Student: One tyrosine, on a helix of this bacterial response regulator, meets two heavy-chain loops of our starting antibody Fv. Here are the sequences.

Target: MVPEDRTLLIIEDDRAFASVMRDFGRERGFKCIVAETGETGLHFAQYYKPSAIILDIGLPGIDGWTVMERLKENPETRHIPVHFMSANDANLDALRMGAIGYLTKPVDMKKLEKAFGNIEDILSKPVKRLLVVEDDAIQQESIRQLIGEDDIHIVAVPTGEKALEELESNRYDCMVLIWAWKT

Starting Fv: VH: QVQLVESGPALVKPTQTLTLTCSFSGFSLSTSNIGVSWIRQPPGKALEWLALIFSDDEKFYSSSLKTRLTISKDTSKSQVVLTMTNMDPVDTATYYCARRYRFPGRFTDDFDLWGRGTLVTVSS VL: QPVLTQPPSASGTPGQRVTISCSGSSSDIGADDVSWYQQVPGTAPKLLIYGDSNRPSGVPDRFSGSKSATSASLAISGLQSEDEADYYCAALDTDEPVDMVFGGGTKLTVL

The two are predicted to dock like this:
């Protein structure tokens, strides 16, 4: 078996800009594929299982918000880090949907370097932050004992409201919802 | 036993429409890492990729030929069908169907299983 | 659309090592996987090398692949008479979503 490739899916309808991002990603050691529509992007996410996705919000047909929603709804693609591009300032909305960052167009070299730096940071780290929603401190400790991984930092909150506040302020790689907390 | 078998006419007249059927067995097109492609090879010349279809019915065509090509599948019959319109003598070739397979952890995918091919001659 | 250039022919004698090159007009070879196909005359192509250097099950280890930024190479060591075939390199066309581009092919003659 060969080492796994670091792959980048670029979902962007502007062929010239997609080519710039692809060339930049290749210089940083990514194997890149471009999808010119949201529908093709969803297919490539499932078929190629990329390491990360750069997603333009302003796509023809289904837009980037819809693409993001479907990626996160699908168990086979929901874990893939997504970096948004937008003509508008939609920073908070992108982060609330689980994006790892965003770019505002027009994009210069400094913005590209930052975006790829964020992608590289996420890909180079093991799962680091887990959010647990559980109102019982004894149950919280039981969950910590069950998971027991050296490289996982568990943050526990007692309510769904607190979990939403935490997701707005910090990034997490995974979330565990304990069904009983909703009562 | 995993295989693909091409079928269709050996002779087609110029301007006619070619229809080729790929019948496969030993695998299912419902698998997410598999597609079925058509590739052709004119006598004594290089291979030329034509079309690809996936389990979710996503379809792709050679950019130079896409106005002449239609690919479809019938999952219940384990068949993939290629239609190519307005045939010309330069389209004389052996036509292959092939399984397109993405190896785990790889970026690209490859044609890991080929049919024996079927020669199509376009002549008046 | 990238062009993959191969020498039209190559030759060797049994037991020798032969190398077949595949060069691209851009850095796409260096950035993407290259595969190799063997086609014995009168038969369908067979996948020989994938991912630049990996052999599928059933391919002898005397076939090896390597790649640099602008070229890929297929090496055949311990050349045998049954190695007489056409050899094609292939790669994705990076300007298209899934288009596979084949090299022009190299006819290997075993003398």
């Amino acid at each position: 078996m060969v080492p796994e490739d670091r792959t980048l899916l670029i979902i962007e309808d502007d062929r010239a800009f997609a080519s710039v991002m692809r060339d930049f990603g290749r210089e940083r050691g990514f194997k890149c594929i471009v999808a010119e529509t949201g529908e093709t992007g969803l297919h490539f996410a499932q078929y190629y299982k990329p390491s990360a996705i750069i997603l333009d919000i302003g796509l023809p047909g289904i837009d980037g918000w819809t693409v993001m929603e479907r990626l996160k709804e699908n168990p086979e693609t929901r874990h893939i880090p997504v970096h948004f591009m937008s003509a508008n300032d939609a920073n908070l909305d992108a982060l609330r949907m689980g994006a790892i960052g965003y770019l505002t167009k027009p994009v210069d070299m400094k913005k590209l370097e930052k975006a790829f730096g964020n992608i590289e940071d996420i890909l180079s780290k093991p799962v680091k932050r887990l959010l647990v929603v559980e109102d019982d401190a004894i149950q919280q400790e039981s969950i910590r004992q069950l998971i027991g991984e050296d490289d996982i930092h568990i943050v526990a909150v007692p309510t769904g409201e607190k979990a939403l506040e935490e997701l707005e302020s910090n990034r997490y790689d995974c979330m565990v919802l304990i069904w009983a907390w909703k009562t | 036993q995993v295989q693909l078998v091409e079928s269709g006419p050996a002779l087609v007249k110029p301007t006619q429409t070619l229809t080729l059927t790929c019948s496969f067995s030993g695998f299912s097109l419902s698998t997410s890492n598999i597609g079925v492609s058509w590739i052709r090879q004119p006598p004594g010349k290089a291979l030329e990729w034509l079309a690809l279809i996936f389990s979710d019915d996503e379809k792709f065509y050679s950019s130079s030929l896409k106005t002449r090509l239609t690919i479809s599948k019938d999952t219940s019959k384990s068949q993939v069908v290629l239609t190519m319109t307005n045939m010309d003598p330069v389209d004389t070739a052996t036509y292959y169907c092939a399984r397109r397979y993405r190896f785990p952890g790889r970026f690209t995918d490859d044609f890991d299983l080929w049919g024996r091919g079927t020669l199509v001659t376009v002549s008046s | 659309q990238p062009v993959l250039t191969q020498p039209p022919s190559a030759s060797g004698t049994p037991g020798q090592r032969v190398t077949i090159s595949c060069s691209g007009s851009s850095s796409d070879i260096g950035a993407d996987d290259v595969s190799w196909y063997q086609q014995v005359p009168g038969t369908a192509p067979k996948l020989l090398i994938y991912g630049d250097s990996n052999r599928p099950s059933g391919v002898p280890d005397r076939f090896s692949g390597s790649k640099s930024a602008t070229s890929a190479s297929l090496a055949i060591s311990g050349l045998q008479s049954e190695d007489e075939a056409d050899y094609y390199c292939a790669a994705l066309d990076t300007d298209e979503p899934v288009d596979m581009v084949f090299g022009g092919g190299t006819k290997l003659t075993v003398l």

What surrounds that tyrosine?

Tutor: Numbering each chain sequentially, it is target Tyr47, which joins His43, Phe44 and Tyr48 in an aromatic patch. The light chain also reaches target Arg15, Arg22, Arg26 and Lys31. All the structures and binding effects we discuss are computed, not measured.

Student: Heavy-chain Phe54 rests on target His43 and Tyr47, and light-chain Asp32 forms a salt bridge with target Arg26. What does Phe54→Leu/Asp32→Asn do?

Tutor: It is predicted to impair binding severely, leaving no reliable pose. Losing the ring, the charge or both could be responsible.

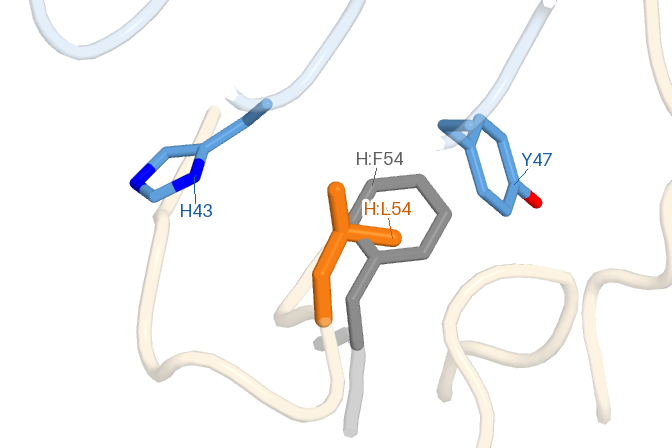
Heavy-chain Phe54→Leu beside target His43 and Tyr47, with the old side chain gray, the new one orange and target residues blue. The close-ups each come from a single predicted structure, whose polar contacts are dashed; the text counts only contacts that most of the models share.

Student: What about heavy-chain Phe54→Leu/Phe107→Trp with light-chain Asp95→Asn/Pro97→Val? Phe107 lies against target Asp5, Thr7, Lys31 and Ile33; Asp95 binds target Arg15 and Arg22; Pro97 touches target Phe44.

Tutor: This variant ranks far lower and has no trustworthy pose. It shares Leu54 with the previous one, but any of these mutations could contribute.

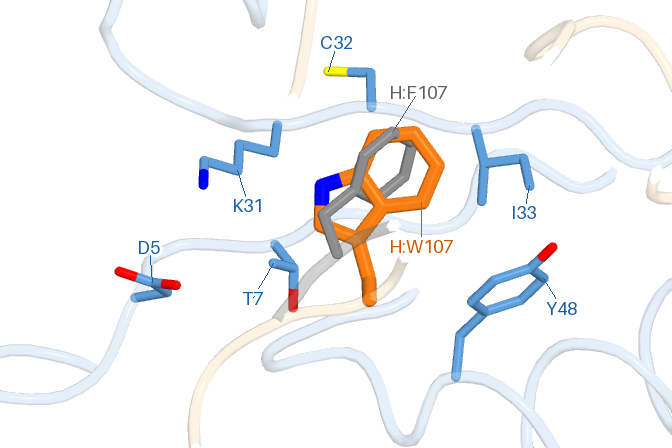
Heavy-chain Phe107→Trp near target Asp5, Thr7, Lys31 and Ile33.

Student: And heavy-chain Phe54→Trp alone, putting a larger ring against target His43 and Tyr47?

Tutor: Predicted affinity is much lower, and the placement becomes uncertain. Aromatic character alone is evidently insufficient; the space probably fits phenylalanine closely.

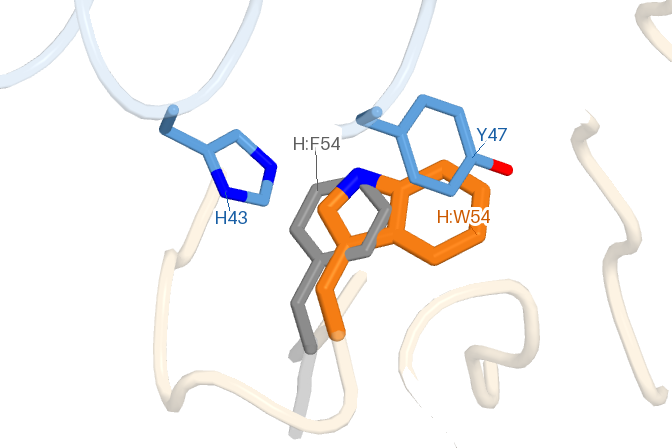
Heavy-chain Phe54→Trp overlaid on the incumbent's pose, with target His43 and Tyr47.

Student: Heavy-chain Glu58 leans on target His43. How does Glu58→Met fare?

Tutor: The modelled interface improves greatly, making this the incumbent. Met58 keeps His43 and adds target Thr40. A flexible, nonpolar side chain probably covers this helix face better than a carboxylate, especially with target Glu39 nearby.

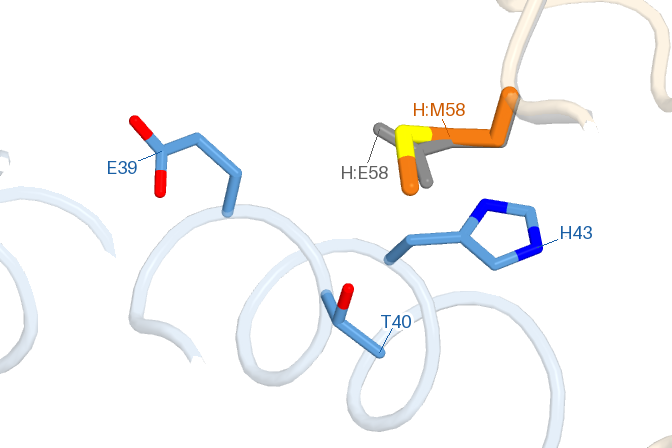
Heavy-chain Glu58→Met with target Glu39, Thr40 and His43.

Student: Consider heavy-chain Phe54→Asp/Tyr101→Met/Gly105→Asn with light-chain Thr94→His. Phe54 has its usual partners, Tyr101 grazes target Tyr47, Gly105 grazes target Glu4 and Asp5, and Thr94's backbone hydrogen-bonds to target Arg22.

Tutor: It ranks far below the incumbent, without a credible pose. Burying a charge where Phe54 sat could be costly, though that mutation is not isolated.

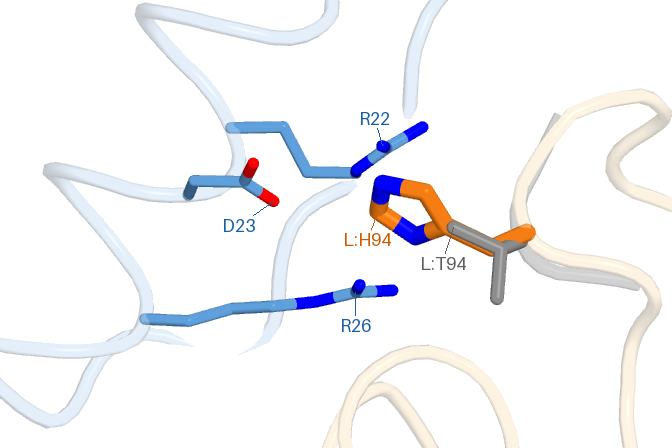
Light-chain Thr94→His overlaid on the incumbent's pose, with target Arg22, Asp23 and Arg26.

Student: Heavy-chain Phe60 covers target Thr40, His43 and Phe44. What happens with Phe60→Trp?

Tutor: Predicted affinity is essentially unchanged, so the incumbent stays. Trp60 retains His43 and Phe44 but gives up Thr40. There seems to be room for a larger ring, with no reward for it.

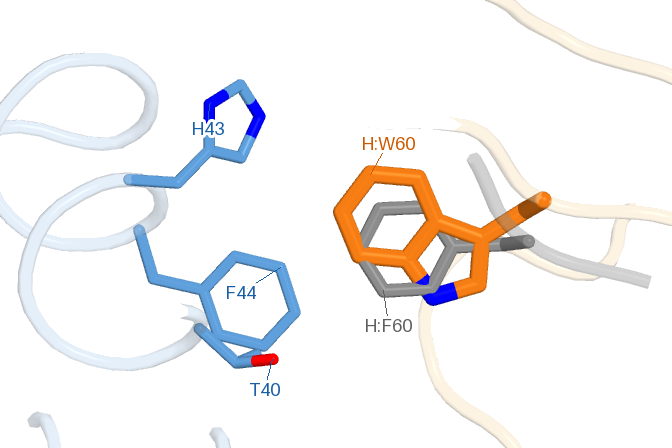
Heavy-chain Phe60→Trp with target Thr40, His43 and Phe44.

Student: Take heavy-chain Asp56→Asn/Phe60→Leu/Arg100→Phe/Gly105→Tyr. Asp56 hydrogen-bonds to target His43, Phe60 covers that same helix, Arg100 brushes target Tyr47 and Tyr48, and Gly105 skims target Glu4 and Asp5.

Tutor: The modelled interface deteriorates sharply. With no dependable pose, there are no new contacts to tell us which mutation matters.

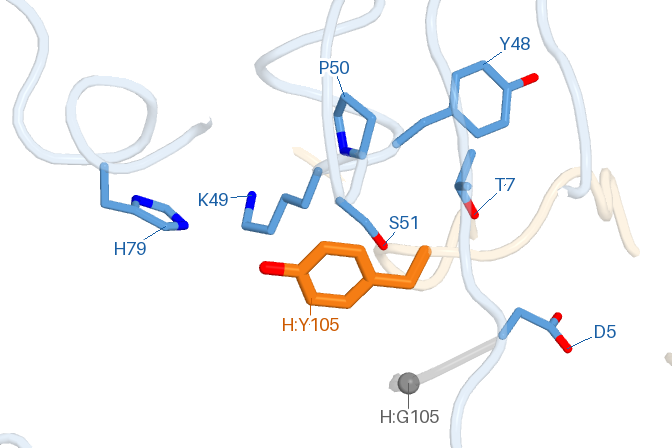
Heavy-chain Gly105→Tyr overlaid on the incumbent's pose, near target Asp5, Thr7, Tyr48 and Lys49.

Student: How about heavy-chain Phe54→Ile/Phe60→Tyr with light-chain Asp28→Trp/Pro97→Phe? Both phenylalanines contact the aromatic patch, Asp28 just reaches target Arg26, and Pro97 sits on target Ile33 and Phe44.

Tutor: Predicted affinity falls steeply, and no convincing pose emerges. Every Phe54 replacement has gone this way, although only tryptophan appears alone.

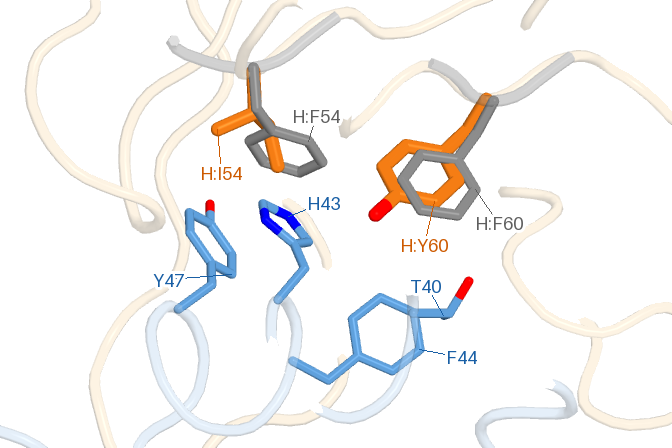
Heavy-chain Phe54→Ile/Phe60→Tyr overlaid on the incumbent's pose, with target Thr40, His43, Phe44 and Tyr47.

Student: Heavy-chain Arg102 lies along target Tyr47 and Tyr48, hydrogen-bonding to Tyr47's backbone, near the like charge of target Lys49. What of Arg102→Pro?

Tutor: That is predicted to impair binding. Pro102 touches only Tyr47, and heavy-chain Asp109 stops packing on that ring. Proline is probably too short to span both tyrosines and may reshape the loop.

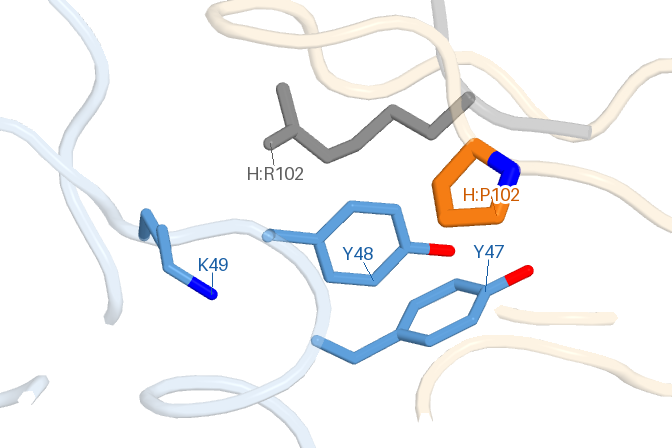
Heavy-chain Arg102→Pro with target Tyr47, Tyr48 and Lys49.

Student: Light-chain Ala31 touches target Arg26, while light-chain Thr94 holds target Arg22 through its backbone. What does Ala31→Gly/Thr94→Asp do?

Tutor: It ranks higher and becomes the incumbent. Gly31's backbone hydrogen-bonds to Arg26. Asp94 keeps the backbone bond, packs against Arg22 and forms a salt bridge with Arg26, although light-chain Asp95 loses its bridge to Arg22. An acid plausibly suits these arginines, but either mutation could supply the gain.

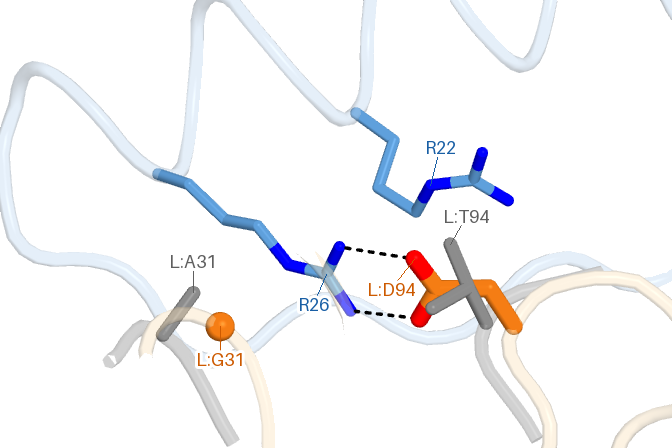
Light-chain Ala31→Gly/Thr94→Asp with target Arg22 and Arg26.

Student: Suppose we pair light-chain Asp94→Gln, at those arginines, with heavy-chain Phe107→Gln. Phe107 currently contacts target Asp5, Thr7, Lys31, Cys32 and Ile33.

Tutor: The modelled interface deteriorates. Gln94 offers Arg26 a hydrogen bond in place of the salt bridge. Gln107 keeps several contacts and hydrogen-bonds to Cys32's backbone. Those polar bonds may not compensate for the lost charge and nonpolar ring.

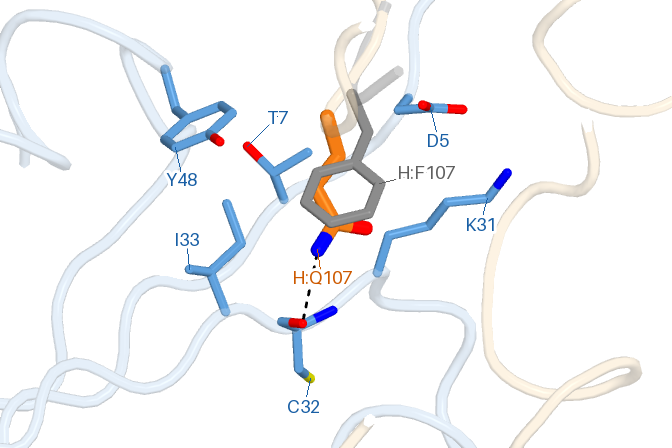
Heavy-chain Phe107→Gln with target Asp5, Thr7, Lys31, Cys32 and Ile33.

Student: Light-chain Pro56 has no persistent contact with the target. And Pro56→His?

Tutor: It ranks level with the incumbent, which stays. His56 makes no lasting contact either, presumably explaining the indifference.

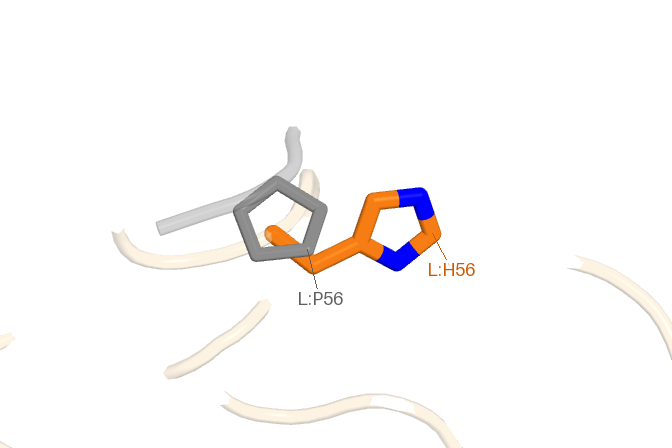
Light-chain Pro56→His, with no target residue close enough to draw.

Student: What about heavy-chain Phe107→Tyr/Asp109→Gly with light-chain Gly31→Leu/Asp94→Gly? Phe107 lies on the target's strands, Asp109 hydrogen-bonds to target Tyr47 and touches Tyr48, and the light-chain pair holds target Arg22 and Arg26.

Tutor: Predicted affinity is far lower. Tyr107 contacts target Thr7 and Tyr48, abandoning Lys31, Cys32 and Ile33. Gly109 and Gly94 retain only backbone bonds, to Tyr47 and Arg26 respectively, and Leu31 loses touch. Several anchors weaken together, so the damage may be shared.

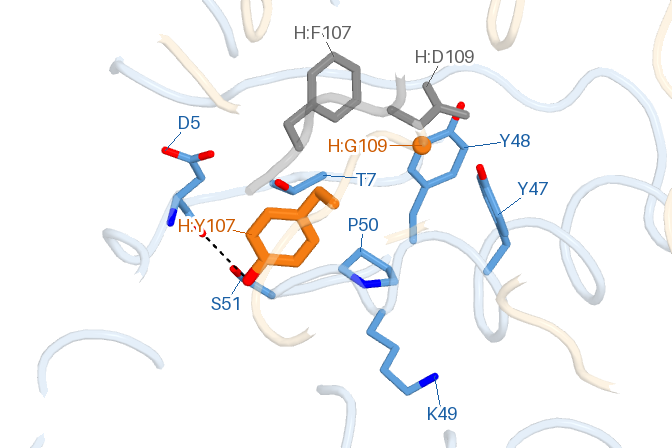
Heavy-chain Phe107→Tyr/Asp109→Gly near target Asp5, Thr7, Tyr47 and Tyr48.

Student: Heavy-chain Asp56 both packs against and hydrogen-bonds to target His43. How does Asp56→Glu compare?

Tutor: It ranks lower. Glu56 hardly meets His43, and heavy-chain Phe60 also loses that histidine. The charge is the same, so the extra methylene probably misplaces the carboxylate.

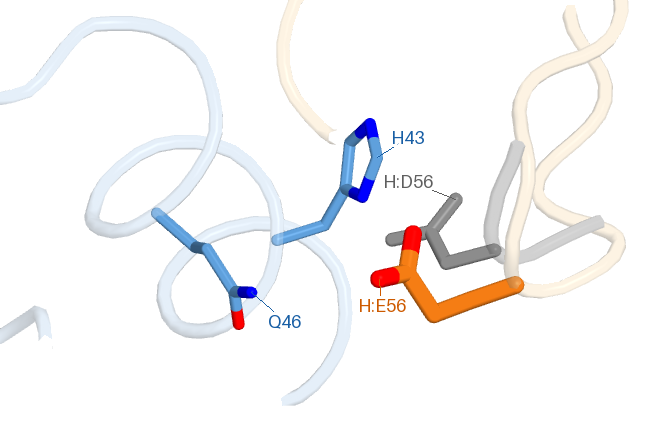
Heavy-chain Asp56→Glu with target His43 and Gln46.

Student: Heavy-chain Gly105 now makes a backbone hydrogen bond with target Asp5, and light-chain Glu96 pairs with target Arg15. What follows from Gly105→Phe/Glu96→Ser?

Tutor: The pair is predicted to impair binding. Phe105 merely brushes target Pro3, Ser96 has no stable partner, and heavy-chain Phe107 lets go of Asp5. The missing salt bridge or a loop displaced by the new ring could explain it.

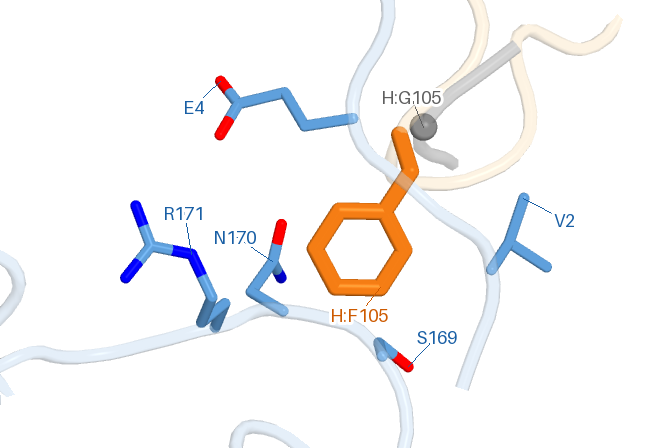
Heavy-chain Gly105→Phe near target Val2, Glu4, Ser169, Asn170 and Arg171.

Student: Consider heavy-chain Arg102→Lys/Arg106→Thr with light-chain Asp32→Tyr/Val98→Pro. Arg102 spans target Tyr47 and Tyr48; Arg106 contacts target Val2 and Pro3 and pairs with Asp5; Asp32 pairs with target Arg26; Val98 touches target Phe44.

Tutor: The modelled interface improves, giving a new incumbent. Lys102 still spans both tyrosines, without the hydrogen bond, and Thr106 disengages. Tyr32 packs on target Ile33, while Pro98 keeps Phe44. The new nonpolar contact may help, but with salt bridges lost, the contacts don't fully explain the gain, and no single mutation can take credit.

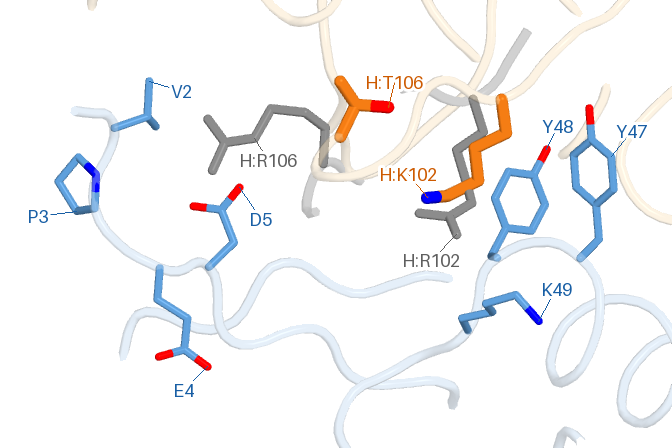
Heavy-chain Arg102→Lys/Arg106→Thr near target Val2, Pro3, Asp5, Tyr47 and Tyr48.

Student: Light-chain Asp33 forms a salt bridge with target Lys31. What does Asp33→Trp do?

Tutor: Predicted affinity is lower. Trp33 packs on Lys31, but heavy-chain Phe107 loses target Lys31 and Cys32, and light-chain Tyr32 leaves target Ile33. Despite new hydrogen bonds elsewhere, the bulky ring seems to crowd its neighbours while sacrificing the charge pair.

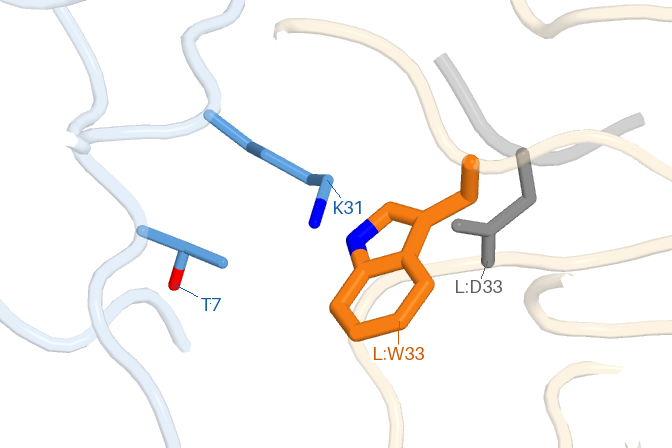
Light-chain Asp33→Trp with target Thr7 and Lys31.

Student: Which design is best overall?

Tutor: The incumbent, carrying heavy-chain Glu58→Met/Arg102→Lys/Arg106→Thr and light-chain Ala31→Gly/Asp32→Tyr/Thr94→Asp/Val98→Pro. It ranks far above the start, with moderate confidence in its predicted interface.

Its sequence is: VH: QVQLVESGPALVKPTQTLTLTCSFSGFSLSTSNIGVSWIRQPPGKALEWLALIFSDDMKFYSSSLKTRLTISKDTSKSQVVLTMTNMDPVDTATYYCARRYKFPGTFTDDFDLWGRGTLVTVSS VL: QPVLTQPPSASGTPGQRVTISCSGSSSDIGGYDVSWYQQVPGTAPKLLIYGDSNRPSGVPDRFSGSKSATSASLAISGLQSEDEADYYCAALDDDEPPDMVFGGGTKLTVL

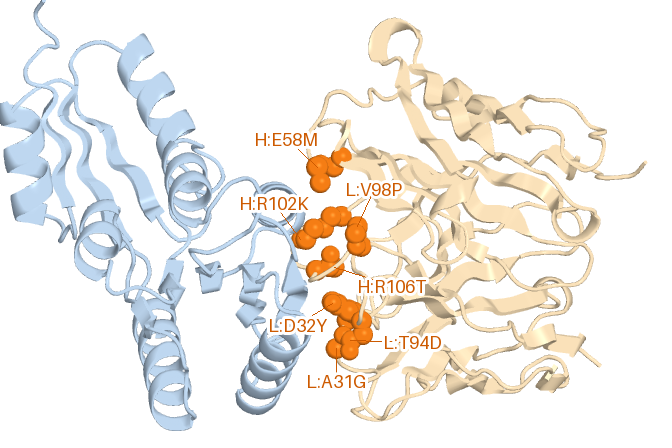
The whole final complex, target pale blue and binder pale orange, with side chains that differ from the start as orange spheres.

Student: So what does this target want from a binder?

Tutor: The predictions favor closely fitted coverage of its aromatic helix face. On the heavy chain, that means Phe54 against target His43 and Tyr47, a short acid at 56 for His43, methionine at 58 over target Thr40, and an aromatic ring at 60. They also favor a long side chain at heavy-chain 102 across the target's two tyrosines.

Some support comes only from combined mutations: heavy-chain Asp109 at those tyrosines, heavy-chain Phe107 and light-chain Tyr32 on target Ile33, and prolines at light-chain 97 and 98 against target Phe44.

Around the target's basic residues, the predictions favor light-chain acids: Asp33 for Lys31 and, less certainly, Asp94 for Arg22 and Arg26 and Glu96 for Arg15. Not every salt bridge needs keeping, since those from light-chain 32 and heavy-chain 106 are absent from the best design.

They argue against replacing heavy-chain Phe54, lengthening heavy-chain Asp56, putting proline at heavy-chain 102 or tryptophan at light-chain 33, and, more tentatively, adding bulk at heavy-chain Gly105.